# An antibody Fv against a Pseudomonadota DNA-binding protein

The target was a DNA-binding protein from Pseudomonadota: MRHTATPGTANAVRLSTEEAAGLLKIKPQTLRAALCRDGHYCGLRPVKMPNRFLLWPGDAVERLAAGEALK

The starting Fv, with heavy (HC) and light (LC) chains each numbered sequentially, was: VH: EVQLVESGGGVVQPGRSLRLSCAASGFTFSRKMMHWVRQAPGRGLEWVAVILPNPDITHYVDSVKGRFTISRDNSKNTLYLQMNSLRAEDTAVYFCASSRNTRYIYFDYWGQGTLVTVSS VL: DIQMTQSPSSLSASVGDRVTITCRASQSSSKRFNWYQQKPGKAPNLLIFAASKLESGVPSRFSGSGSGTEFTLTISSLQPEDFAAYYCLQTGEVLDTFGQGTRLEIK

Computed backbone of the complex, before any changes:
Amino acid sequence: MRHTATPGTANAVRLSTEEAAGLLKIKPQTLRAALCRDGHYCGLRPVKMPNRFLLWPGDAVERLAAGEALK
Amino acid sequence: EVQLVESGGGVVQPGRSLRLSCAASGFTFSRKMMHWVRQAPGRGLEWVAVILPNPDITHYVDSVKGRFTISRDNSKNTLYLQMNSLRAEDTAVYFCASSRNTRYIYFDYWGQGTLVTVSS
Amino acid sequence: DIQMTQSPSSLSASVGDRVTITCRASQSSSKRFNWYQQKPGKAPNLLIFAASKLESGVPSRFSGSGSGTEFTLTISSLQPEDFAAYYCLQTGEVLDTFGQGTRLEIK
């Protein structure tokens, strides 16, 4: 499958836990619990910032919302 | 040019079924969350249902759970609403809408609506 | 999920007036609040997203504000074309909820 995403936009789209959960139509606690238990939610992994905020990659969230298996 | 065109509305008796369709063009349908929103005559908007790009993920307003089924065929760019056990209070114009699947979620494209009238 | 109460339900005003419409949510949430305008016989059009961001092409007399449980739409100088119904929407965790609507009449 050919993907034509604009360079740099995947890295520029960083989501809060609430934003990521909204796009997946799950509760934010579902993401938090999965991260605590397994380190990821269905292969989706956040980056932890120095101030402990979590940033979820927007491109990966979109792929998961489409049913794509993440590694 | 983006288009969303609903069809399948009509007049039916209570307890009967209807299936609505929404034909989409001009955008990547398979990547969008799709919604049904209804508006009873002279009344406000009511969100009814959502289906994600992954069609196994659906949610409904409580008043239609167990009676309505939202579905999609990404190969045909078509959204559906199967409405069973229709009631008088389901009488409304039914809009299909897409929402952005990005940081800011809002309904960006809307159809013109199709009227469903449930009366005896 | 979230219950939305929109006020007023209807309102009459003159061209040039400042108009404010309010939505209250039953729970505090993120700034995922939108405002829509609907003219008779038409589908809604987006005015404001993310509580305060103006959609492209929407006149600057429209503004949105609020946080927590209370959000407002303001029209700073009402024009004749602003006769319409106005709806707030919150995109929730799994469900989306509209306010009851405000019908704005121009005198």

All structures and effects described here were predicted by computation and judged at the binding interface, rather than measured.

## The light chain at target Glu19, Lys25 and Lys27

Trial 1 introduced LC R32F and LC E93D. The predicted effect was positive, and this design became the current lead. LC Arg32 had only grazed target Glu18, whereas the phenylalanine lay against target Glu19 and Gly22, where the absence of a side chain plausibly left room for a ring. LC Glu93 had been in marginal contact, but the shorter aspartate formed a salt bridge with target Lys27 and a backbone hydrogen bond with target Lys25. LC Thr91 also gained a backbone hydrogen bond to that lysine, and LC Lys31 replaced HC Arg103 as the salt-bridge partner of target Glu19. Neither mutation could be credited alone.

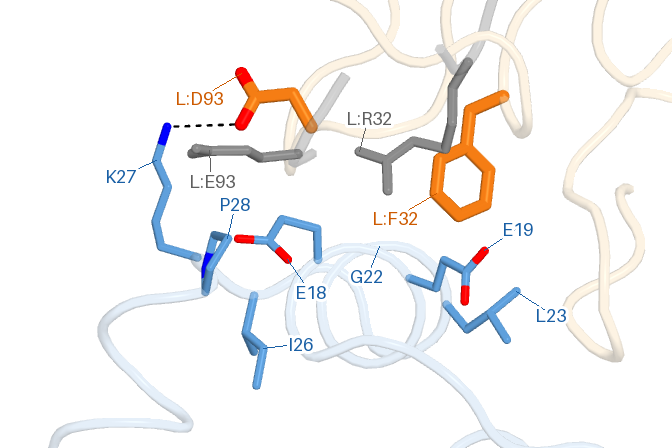
LC E93D and LC R32F near target Glu19, Gly22 and Lys27, with old side chains gray, new ones orange and target residues blue. Throughout, dashed lines are the polar contacts of just the one model drawn; the text follows the consensus of the predictions, so the two can differ.

Trial 2 paired LC E55Q with LC T91G and ranked far lower than the current lead. LC Glu55 had made no consistent contact, so the likelier cause was the change at LC Thr91, where glycine may have loosened the backbone beside target Lys25. The variant could not be placed reliably on the target, leaving this an inference.

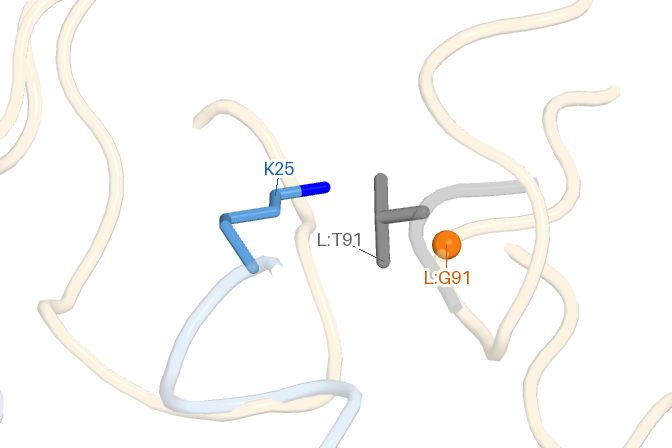
LC T91G beside target Lys25.

## CDR-H3 and the target helices

Trial 3, HC R103Y with LC V94S, was predicted to be strongly deleterious. In the current lead, HC Arg103 rested against target Val13, and LC Val94 against target Lys25 and Ile26. The mutations removed a positive charge and a small hydrophobic surface, but no dependable complex emerged to show which mattered.

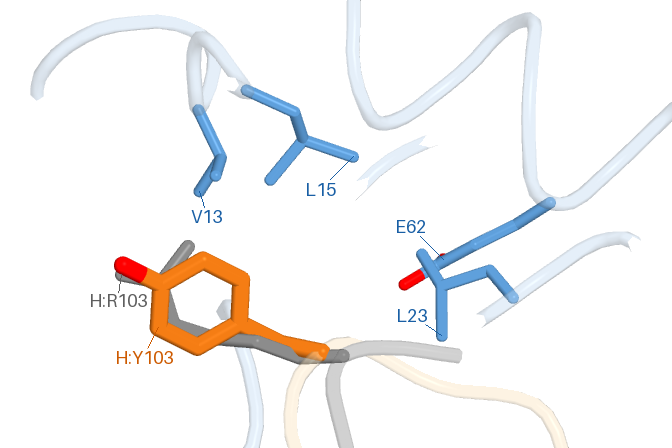
HC R103Y with target Val13, Leu15, Leu23 and Glu62.

In trial 4, HC R31D and HC R103L made the Fv much less likely to bind, by the model. HC Arg31 had brushed target Glu62 and Ala66. Removing both arginines and adding an aspartate may have been costly near this acidic part of the target, although the new binding geometry was uncertain.

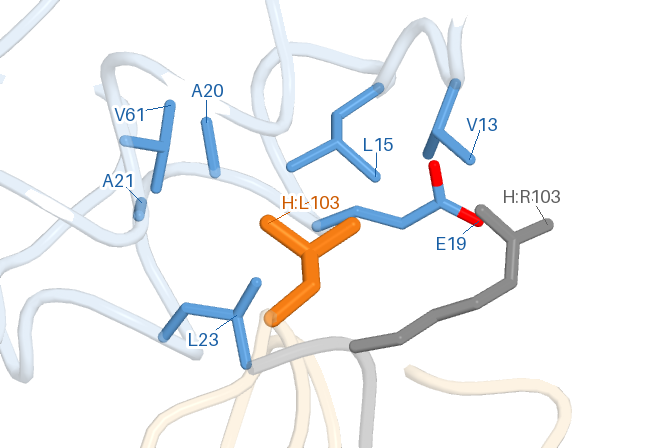
HC R103L with target Val13, Leu15, Glu19 and Leu23.

Trial 5 combined HC T102R, HC R103K, HC Y104L and LC K31E, and was computed to be highly unfavorable. HC Arg102 lost the threonine's contact with target Glu62, HC Lys103 shifted to target Leu15 and Glu19, and HC Leu104 lost the tyrosine's faint contact with target Leu23. LC Glu31 put a negative charge beside target Glu19 in place of a salt bridge, so repulsion probably contributed.

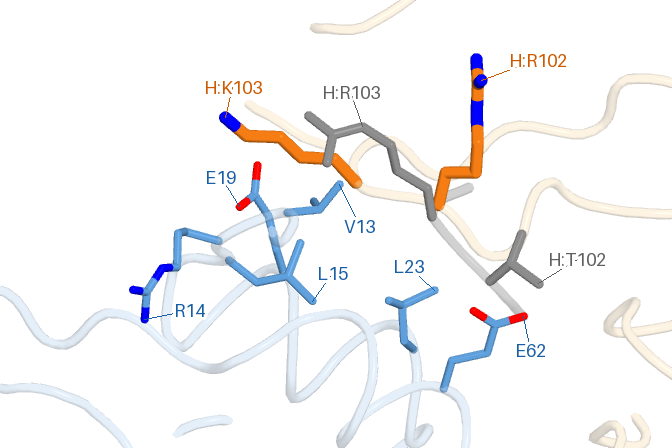
HC R103K and HC T102R among target Val13, Leu15, Glu19, Leu23 and Glu62.

For HC N101D and HC T102S, in trial 6, the predicted effect was negative. HC Asn101 had skimmed target Leu23, Ala65 and Ala66, while the aspartate reached only the leucine. HC Ser102, lacking threonine's methyl group, retained just a faint contact with target Glu62. A carboxylate probably suited this nonpolar patch and its acidic neighbor poorly.

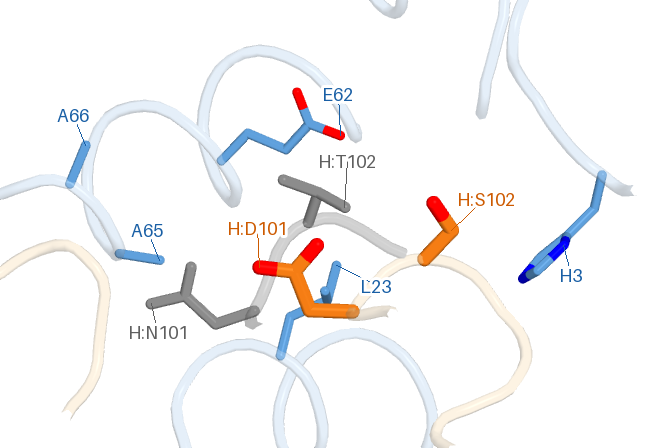
HC N101D and HC T102S near target Leu23, Glu62, Ala65 and Ala66.

Trial 7 carried HC N101I, HC Y106R, LC K31S and LC T91N, and ranked much lower. HC Ile101 settled onto the patch that asparagine had skimmed, and HC residue 106 remained without a steady contact. However, LC residues 31 and 91 disengaged from target Glu19 and Lys25, and LC Asp93 lost its bonds to target Lys25 and Lys27. These polar losses apparently outweighed the added packing.

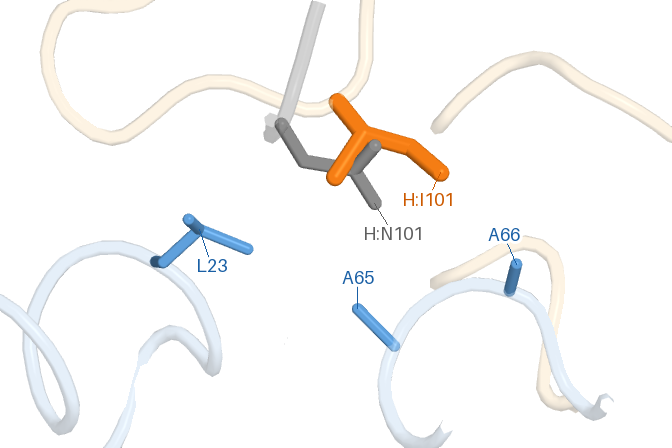
HC N101I with target Leu23, Ala65 and Ala66.

## CDR-L3 and the surrounding loops

In trial 8, HC P53Y and LC T91V had a large negative predicted effect. HC Pro53 had fitted against target Ala65 and Ala66, where tyrosine may have been too bulky. Valine kept the shape of LC Thr91 but lacked its hydroxyl. Without a trustworthy model of the complex, either explanation remained possible.

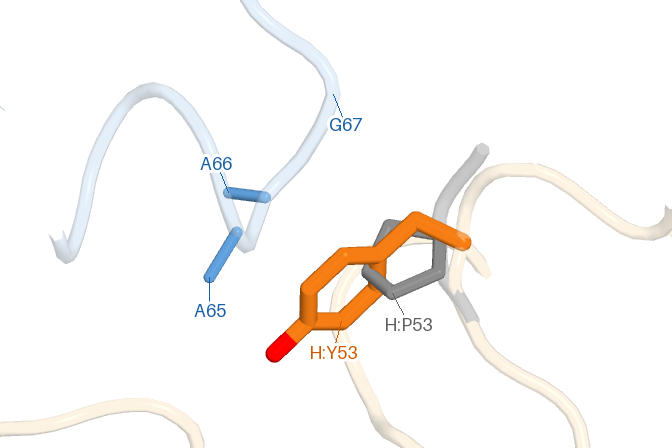
HC P53Y beside target Ala65, Ala66 and Gly67.

Trial 9 brought together HC N101I, LC T91S, LC D93S and LC D96E, which were predicted to be severely deleterious. The light-chain mutations all altered polar partners of target Lys25, including its salt-bridge partner LC Asp96, and removed the charge facing target Lys27. Disruption of this network was a reasonable inference, though the new contacts could not be established.

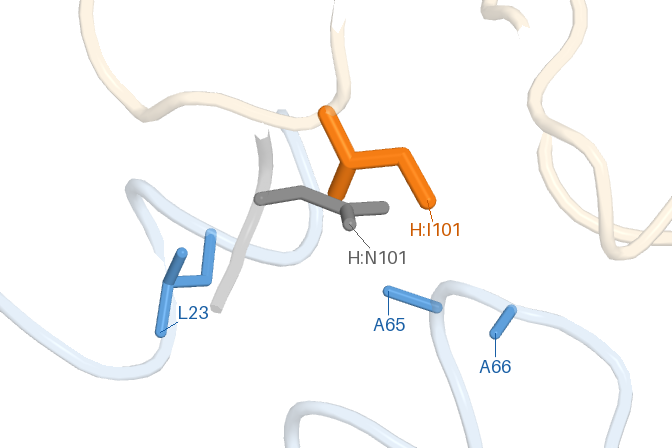
HC N101I near target Leu23, Ala65 and Ala66.

With HC D108A, LC F32R, LC T91Q and LC V94T, the trial 10 design was far less likely to bind, by the model. HC Asp108 had no stable target contact, but the other mutations removed the ring over target Gly22 and changed residues flanking target Lys25. No reliable binding arrangement was found to separate their effects.

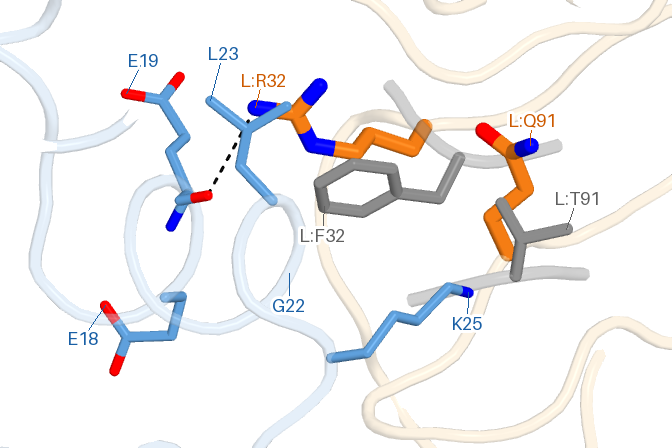
LC F32R and LC T91Q with target Glu19, Gly22 and Lys25.

## Around target Cys42, Leu23 and Ala65

Trial 11 introduced HC N54I, HC P55K, HC I57L and HC N101I. The set was predicted to be beneficial and was carried into the current lead. HC Asn54 had merely brushed target Gly67, whereas isoleucine nestled against target Cys42 and Leu64, and HC Ile101 made firmer contact with target Ala65. HC Lys55 came lightly against target Cys42, and HC Leu57 against target Leu24, Lys25 and Ile26. Elsewhere, HC Arg103 gained a backbone hydrogen bond with target Glu62, and LC Val94 reached target Lys27.

Replacing polar amides with hydrocarbon beside nonpolar target residues probably helped, although no mutation was isolated. HC N101I had also appeared in trials 7 and 9, showing that a poor combination need not rule out each of its members.

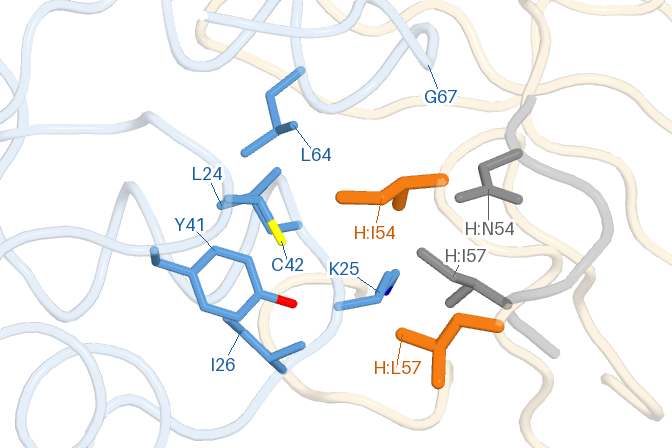
HC N54I and HC I57L among target Leu24, Lys25, Ile26, Cys42 and Leu64.

Trial 12, HC L57I with LC F32L, was computed to be unfavorable. HC residue 57 made only glancing contacts in either form. LC Phe32 had by now spanned target Glu19, Gly22 and Leu23, but leucine kept only the last, and LC Lys31 lost its salt bridge to target Glu19. The flat ring seemed to cover this helix better than a branched side chain.

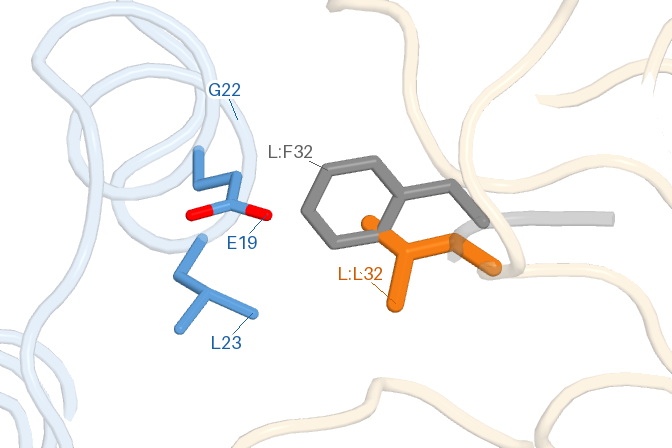
LC F32L with target Glu19, Gly22 and Leu23.

In trial 13, HC I101V and HC I105L ranked higher, and both entered the current lead. HC Val101 kept the contact with target Ala65 and added target Leu23, while HC Leu105 kept target Leu23 and added target Lys25. Both positions remained aliphatic, suggesting that the gain came from a better fit of shapes.

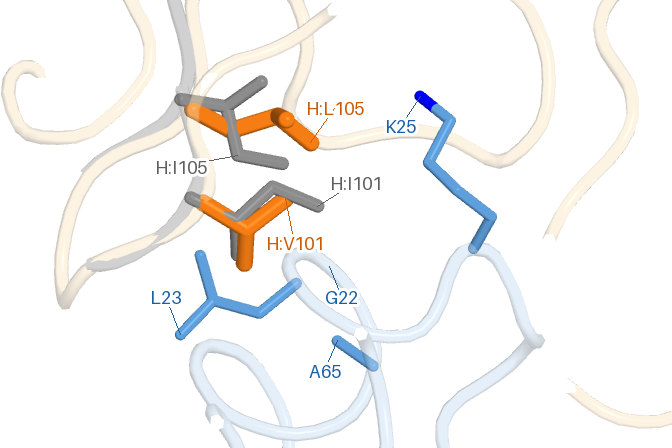
HC I101V and HC I105L near target Leu23, Lys25 and Ala65.

## The loops beside target Lys25 and Ala66

Trial 14 tested LC S30L and LC T91N, with a negative predicted effect. LC residue 30 had no steady contact before or after. LC Asn91 lost the backbone hydrogen bond to target Lys25, as did LC Asp93. HC Leu105 also slipped off target Leu23, although HC Leu52 gained target Leu24. As in trial 7, asparagine at LC position 91 appeared to disturb the neighboring contacts.

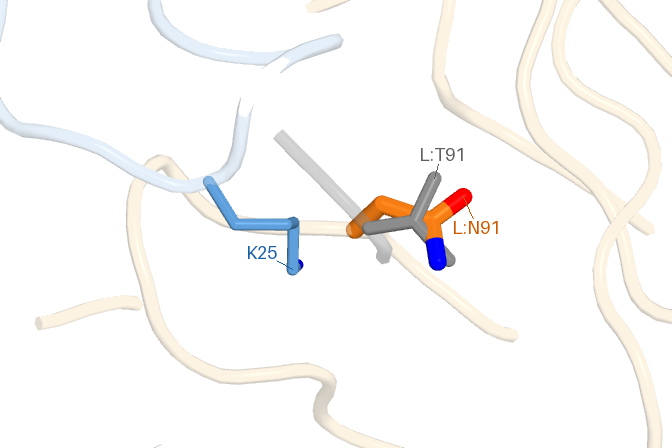
LC T91N beside target Lys25.

HC R31L and HC L57T, in trial 15, were predicted to be strongly deleterious. HC Arg31 had come to rest on target Ala66, which leucine scarcely reached, and HC Thr57 lost the light contacts of its predecessor. HC Ile54 also left target Cys42, and LC Val94 left target Lys25. These wider losses may explain why changes to modest contacts cost so much.

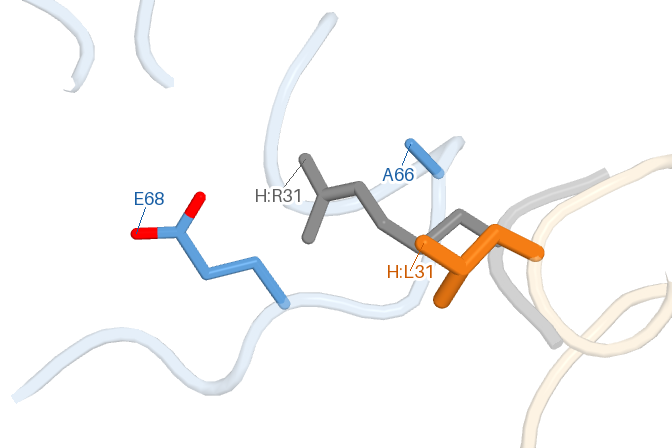
HC R31L near target Ala66 and Glu68.

## The interface as a whole

The best design came from trial 13 and ranked far higher than the start, with a confidently predicted interface. It carried LC R32F and E93D together with HC N54I, P55K, I57L, N101V and I105L.

Its sequence was: VH: EVQLVESGGGVVQPGRSLRLSCAASGFTFSRKMMHWVRQAPGRGLEWVAVILPIKDLTHYVDSVKGRFTISRDNSKNTLYLQMNSLRAEDTAVYFCASSRVTRYLYFDYWGQGTLVTVSS VL: DIQMTQSPSSLSASVGDRVTITCRASQSSSKFFNWYQQKPGKAPNLLIFAASKLESGVPSRFSGSGSGTEFTLTISSLQPEDFAAYYCLQTGDVLDTFGQGTRLEIK

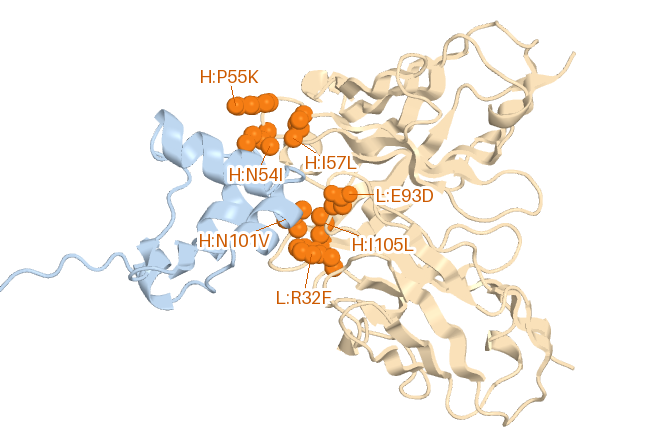
The final complex, with the target pale blue, the binder pale orange and side chains that differ from the start as orange spheres.

The predictions favored a binder that surrounded target Lys25. HC Met33, HC Leu52, HC Leu105 and LC Val94 supplied nonpolar contact, LC Asp96 supplied the countercharge, and HC His59, LC Thr91 and LC Asp93 made hydrogen bonds involving backbone atoms. Nearby, the preferred residues were a short acid at LC 93 for target Lys27, a lysine at LC 31 for target Glu19, and an aromatic ring at LC 32 over target Gly22.

On the heavy-chain side, the predictions favored aliphatic residues at HC 54, against target Cys42 and Leu64, and at HC 101, against target Leu23 and Ala65. They also favored keeping HC Arg31 and HC Pro53 beside target Ala66, and HC Arg103 beside target Val13 and Glu62.

The changes to avoid, by the model, were acids at LC 31, HC 31 or HC 101, loss of the LC Phe32 ring, and replacement of HC Arg103 or LC Thr91. Every such variant ranked lower, though each carried other mutations, so these preferences were inferred from combinations.